Designing a minibinder for a nitrate/nitrite response regulator

The target is a nitrate/nitrite response regulator protein from Micrococcales, possibly a single domain of it.

Target sequence: MRAVAGGDAVLAPRVARFVVAHVASSRVGEETVGARHALAQLTDRERDIAGLVAEGLSNADIAQRVYVSEATVKTHLGRVMTKLGLANRVQVALLVERAR

Starting binder: PSLAERRLESKVQLFREFHAVFKKLYQKYRASSDPKSRAESRDFMREGFPEFRRLAREILRESRDPAVVAEVRRIEAEIEALARDVGIPLN

Predicted starting complex, target first:
């Protein structure tokens, strides 16, 4: 008899609606999952370079960090942008930031 | 929430992400003594600045929430000051 008190049942649906509304208004969770899904489509090298772009490193700094030429960094970044439909490296950084 | 409300919430979240990215770029600019690295950080910020300003204008046009408006104006003013410090035109 204890779990079916009318007051508990009424409060439970109201609380559930309130929680669902807060979750629905928190689009960050859905957008974060979407951003992570997009990044998962990159190769490991592409994902590494995208992460370093998001940390604000220049192409020269990235090239030095991962032991390739700047031209190679630009090539990888171009592939990242093409695969993800992004126009520039700022949008790459924004996508990585969302995924965090 | 309505479709319009969800779109606006998404824009505000994107604007906050812009804020975080710009702060990282500025920190890298300030931390570097290498002229090439500093120029690349500035150019990275410059590349994103028009979209950042457009997004701020869209949010300010669409939002009726005073707290959101105040946040966007504060962030916009902060980032414009950073842009000026690194030499990005604000026109």
């Amino acid at each position: 008899m204890r779990a079916v008190a009318g007051g508990d049942a009424v409060l439970a649906p109201r609380v559930a609606r309130f929680v669902v509304a807060h979750v629905a208004s928190s689009r960050v969770g859905e957008e974060t999952v979407g951003a992570r899904h997009a990044l998962a489509q990159l190769t490991d090298r592409e994902r590494d370079i995208a992460g370093l772009v998001a940390e604000g490193l220049s192409n020269a700094d990235i090239a030095q960090r991962v032991y390739v030429s700047e031209a190679t960094v630009k090539t990888h970044l171009g592939r990242v942008m093409t695969k993800l439909g992004l126009a520039n490296r700022v949008q790459v950084a924004l996508l990585v930031e969302r995924a965090r | 929430p309505s479709l319009a409300e969800r779109r606006l919430e998404s824009k505000v979240q994107l604007f906050r992400e812009f804020h975080a990215v710009f702060k990282k770029l500025y920190q890298k600019y300030r931390a570097s003594s290498d002229p090439k690295s500093r120029a690349e950080s500035r150019d990275f910020m410059r590349e994103g600045f028009p979209e950042f300003r457009r997004l701020a204008r869209e949010i300010l046009r669409e939002s009726r929430d005073p707290a959101v408006v105040a946040e966007v104006r504060r962030i916009e003013a902060e980032i414009e000051a950073l842009a000026r410090d690194v030499g990005i035109p604000l026109n």

Every structure and outcome here is a computed prediction, and none comes from an experiment.

1. Is the binder with K24R, a swap in its first helix, predicted to bind more tightly than the starting design? Result: Yes, it is. Lys24 forms salt bridges with the target's Glu55 and Glu97. Arg24 keeps the Glu97 bridge, rests against Glu55 and hydrogen-bonds to the backbone of Ala54. Arginine's longer reach and extra donors probably explain the gain. This design becomes the running best.

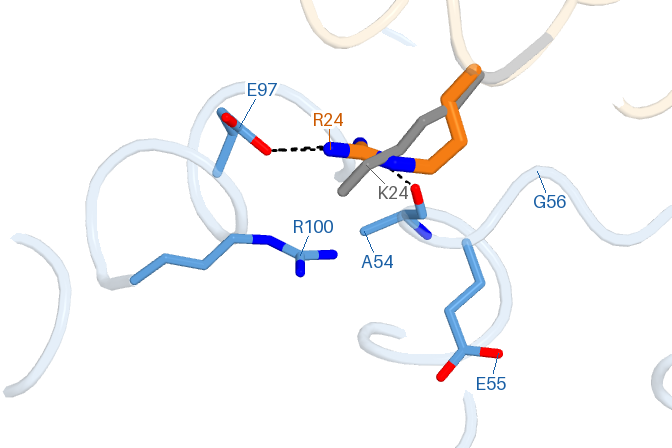
K24R beside target Ala54, Glu55, Glu97 and Arg100, with the old side chain gray, the new one orange and target residues blue. Dashes in these pictures mark polar contacts in a single prediction; only those that persist from model to model count as bonds in the text.

2. If built, would a design with V21F in the first helix and E40L in the second be expected to beat the running best? Result: Probably not; it would fall far short. Val21 sits against the target's Ala93, Leu94 and Glu97, while Glu40 touches Ser58 and hydrogen-bonds to the Asn59 backbone. The new design has no reliable placement. Phenylalanine may be too bulky, and leucine cannot make that bond, but neither swap can be singled out.

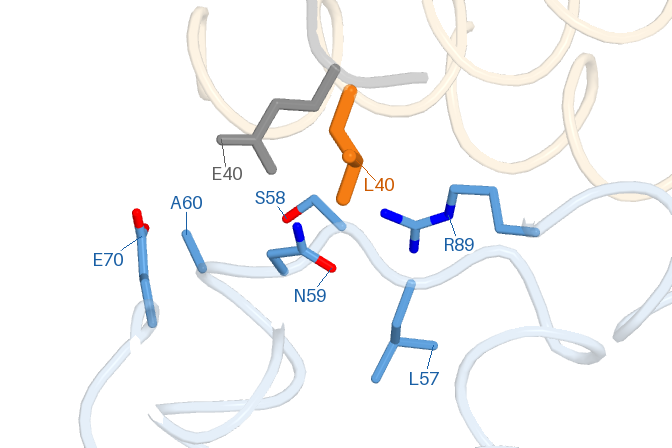
E40L overlaid on the earlier pose, near target Ser58, Asn59 and Glu70.

3. Is K36E, in the binder's second helix, likely to harm binding? Result: Yes, the predicted harm is large. Lys36 forms a salt bridge with the target's Glu70, and Glu36 puts a negative charge beside that same acid. Attraction presumably turns into repulsion.

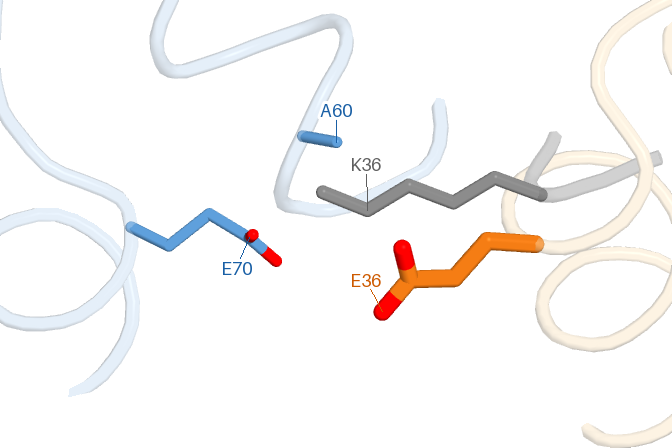
K36E with target Ala60 and Glu70.

4. Consider L14T, in the first helix. Does it raise, lower or preserve predicted binding? Result: It roughly preserves it. Leu14 leans on the target's Leu94, whereas Thr14 hydrogen-bonds to Arg98, and the binder shifts position. The polar contact may offset the lost hydrophobic one. The running best keeps Leu14.

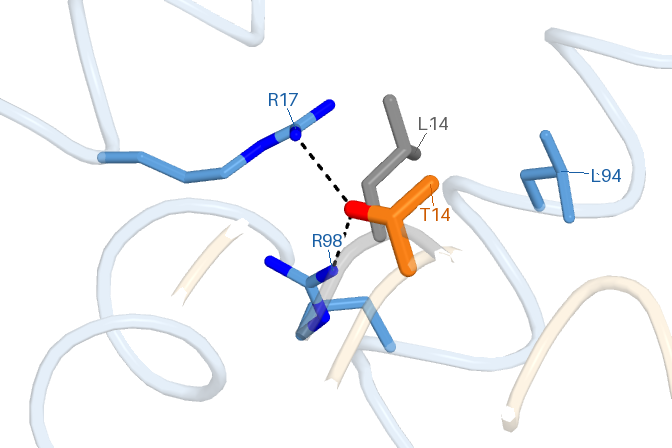
L14T with target Arg17, Leu94 and Arg98.

5. Does E17R, in the first helix, make the modelled binding tighter than the running best's? Result: No; it is far weaker. Glu17 lies against the target's Glu97 and Arg98, forming a salt bridge with the latter. With arginine here, no dependable pose emerges, plausibly because a positive charge now faces Arg98.

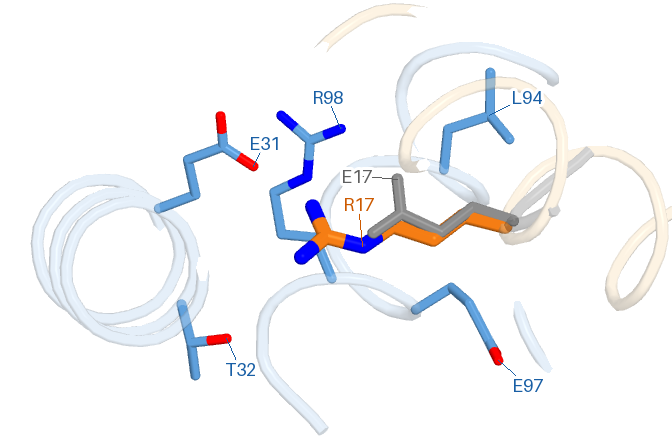
E17R overlaid on the earlier pose, near target Leu94, Glu97 and Arg98.

6. Would a binder carrying E51H in its second helix be expected to outdo the running best? Result: Probably not, and by a wide margin. Glu51 hydrogen-bonds to the target's Gln91, and the histidine design cannot be placed with confidence. The shorter, stiffer side chain may miss Gln91, though one bond hardly explains so large a loss.

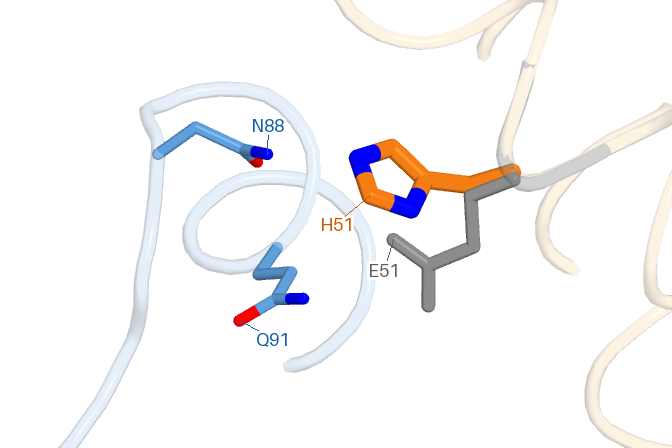
E51H overlaid on the earlier pose, near target Asn88 and Gln91.

7. Is G48S, also in the second helix, likely to be harmful? Result: Yes, severely so in the prediction. Gly48 only grazes the target's Val90, and with serine the binding arrangement becomes uncertain. There may be no room for a side chain here, although so light a contact cannot establish that.

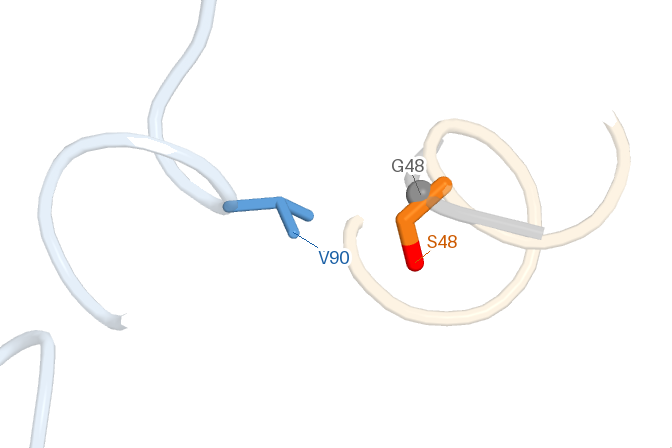
G48S overlaid on the earlier pose, near target Val90.

8. Consider R6Q and E17D together, both in the first helix. Do they raise, lower or preserve computed binding? Result: They raise it. Arg6 has no lasting contact in the running best, while Gln6 rests against the target's Arg27. Asp17 keeps the salt bridge to Arg98, though its charge sits close to Glu97. Removing a positive charge near Arg27 could help, as could a shorter acid, but the credit cannot be divided. Both swaps enter the running best.

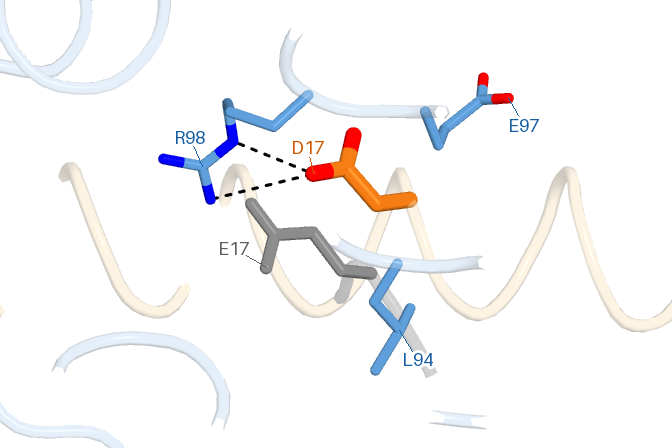
E17D with target Leu94, Glu97 and Arg98.

9. Is the D17N design predicted to hold the target more tightly than the running best? Result: No; binding is weaker. Asn17 still touches the target's Glu97 and avoids aspartate's like-charge pairing with it, but loses the Arg98 salt bridge. Together with E17R, this suggests that the negative charge is worth more than the repulsion costs.

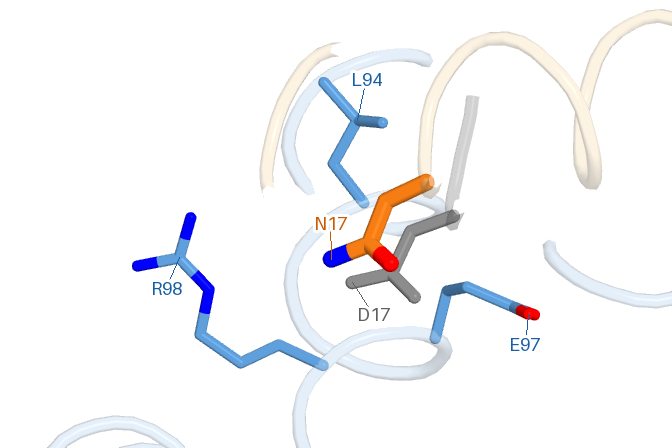
D17N with target Leu94, Glu97 and Arg98.

10. Assuming R24I were made, would its predicted binding beat the running best's? Result: Probably not; it would fall short. Ile24 still touches the target's Glu55 but gives up the Glu97 salt bridge and the Ala54 backbone bond. The binder's Val21 picks up a contact with Leu94, apparently too little to compensate.

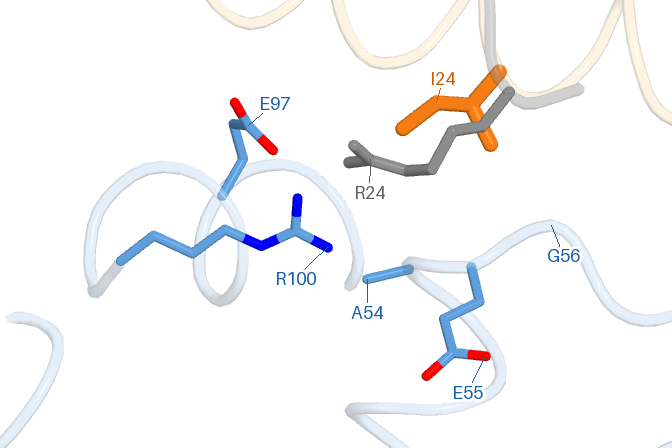
R24I with target Ala54, Glu55, Glu97 and Arg100.

11. Is R24Y likely to hurt binding? Result: Yes, it is expected to hurt greatly. Arg24 links the target's Ala54, Glu55 and Glu97, whereas the tyrosine design finds no convincing pose. Like isoleucine, tyrosine lacks the positive charge these acids seem to favor, and its bulky ring may explain why it fares worse still.

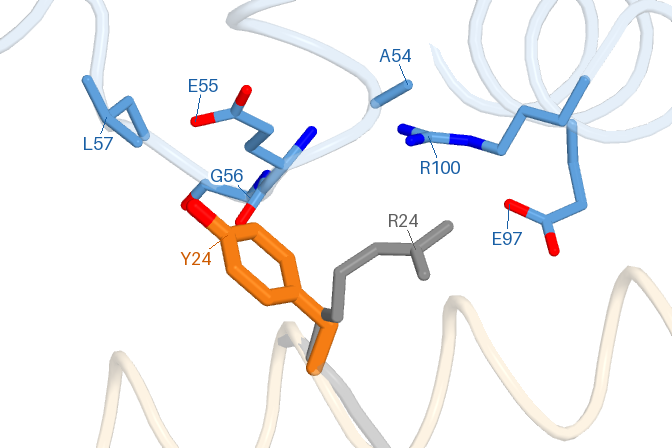
R24Y overlaid on the earlier pose, near target Ala54, Glu55 and Glu97.

12. Consider V21A. Does modelled binding rise, fall or hold? Result: It falls sharply. Val21 nestles against the target's Ala93, and with alanine the binder's placement becomes unreliable. The smaller side chain probably leaves a gap. Phenylalanine also did poorly here, though alongside E40L, so valine's size may be a close fit.

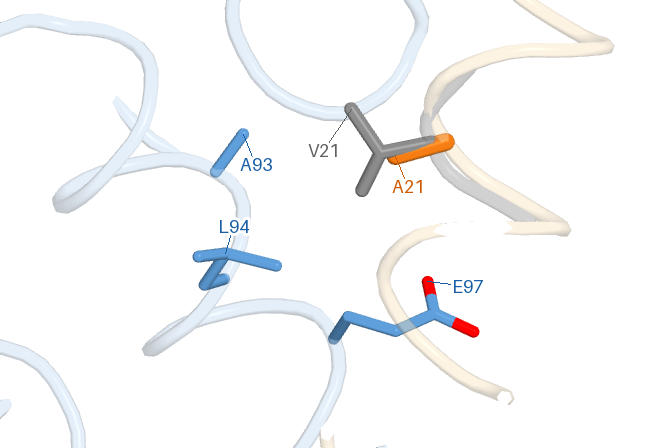
V21A overlaid on the earlier pose, near target Ala93, Leu94 and Glu97.

13. With F44L in its second helix, is the binder predicted to bind more tightly than the running best? Result: No; binding is much weaker. Phe44 spans the target's Val53, Arg89 and Val90, and the leucine design yields no trustworthy pose. Leucine is also hydrophobic, so the ring's size and flat face are probably what matter.

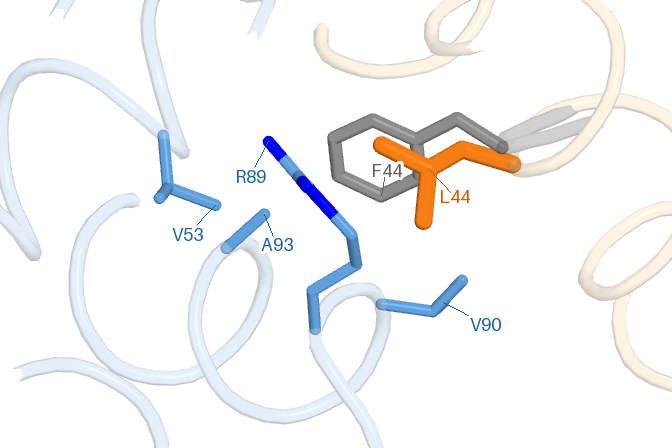
F44L overlaid on the earlier pose, near target Val53, Arg89, Val90 and Ala93.

14. If built, would L25R, in the first helix, be expected to beat the running best? Result: Most likely, yes. Leu25 simply touches the target's Gly56. Arg25 keeps that contact and hydrogen-bonds to the backbones of Val53 and Gly56, which appears to outweigh the like charge of nearby Arg89. Neighboring contacts also adjust: the binder's Val21 gains Leu94, Phe44 trades Val53 for Ala93, and Phe18 loses Val90. This design becomes the running best.

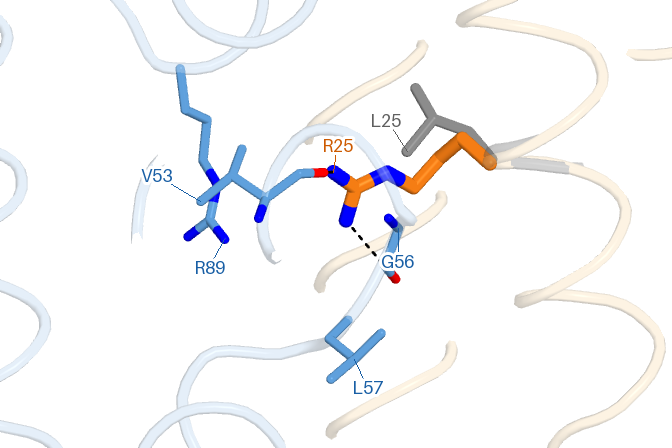
L25R with target Val53, Gly56, Leu57 and Arg89, the old binder overlaid on the new pose.

15. Is Q6H likely to be harmful to binding? Result: No, it is predicted to be about neutral. Gln6 now only brushes the target from Val23 to Ser26, and His6 skims Ser26 and Arg27. Such faint contacts probably contribute little either way. Gln6 stays.

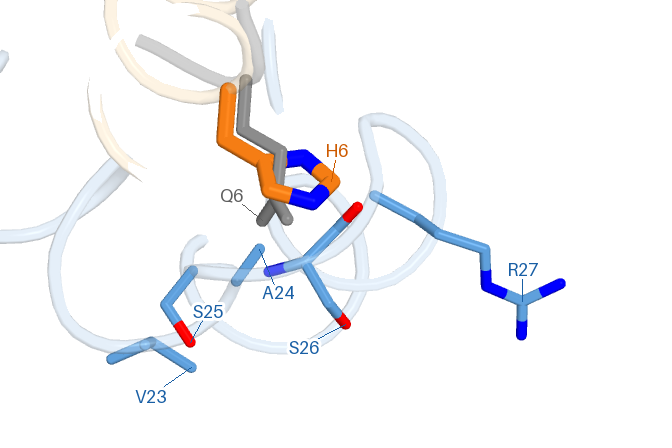
Q6H with target Val23, Ala24, Ser25, Ser26 and Arg27.

16. Consider S37D, in the second helix. Does it raise, lower or preserve predicted binding? Result: It leaves it essentially unchanged. Ser37 scarcely reaches the target's Ser58 and Asp61. Asp37 presses against Ser58 and hydrogen-bonds to it, but brings a negative charge near Asp61, so the effects may cancel. Ser37 stays.

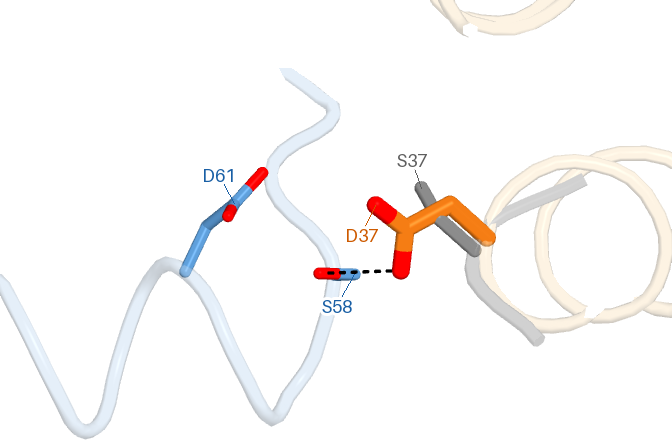
S37D with target Ser58 and Asp61.

The best overall is design 14, carrying R6Q, E17D, K24R and L25R. Its predicted binding is far better than the starting design's, and its interface is modelled with confidence.

Final binder: PSLAEQRLESKVQLFRDFHAVFKRRYQKYRASSDPKSRAESRDFMREGFPEFRRLAREILRESRDPAVVAEVRRIEAEIEALARDVGIPLN

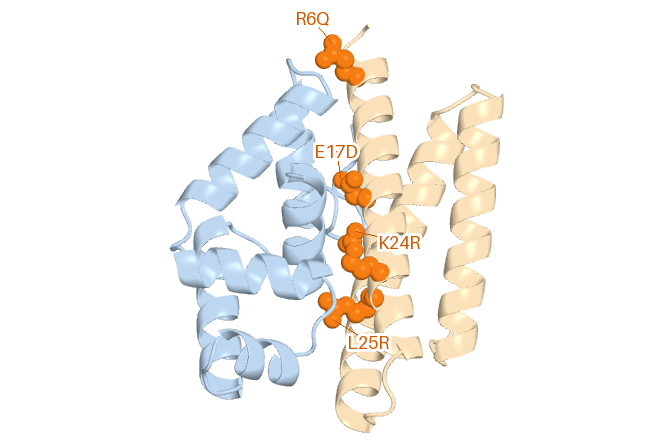
The final complex, with the target pale blue, the binder pale orange and side chains that differ from the start shown as orange spheres.

The predictions favor a snug hydrophobic center: valine at binder position 21 against the target's Ala93 and Leu94, and an aromatic ring at 44 over Arg89, Val90 and Ala93. Around it they favor matched charges, with an acid at 17 for the target's Arg98, arginine at 24 for Glu97 and lysine at 36 for Glu70. Arginines at 24 and 25 also supply hydrogen bonds to the target's backbone at Val53, Ala54 and Gly56.

Binder positions 6, 14 and 37 tolerate the alternatives tried. The predictions argue against shrinking Val21 or Phe44, removing the charge at 17 or 24, and reversing it at 17 or 36. They also favor keeping Gly48 and Glu51, for less clear reasons, and Glu40, whose replacement was never tried alone.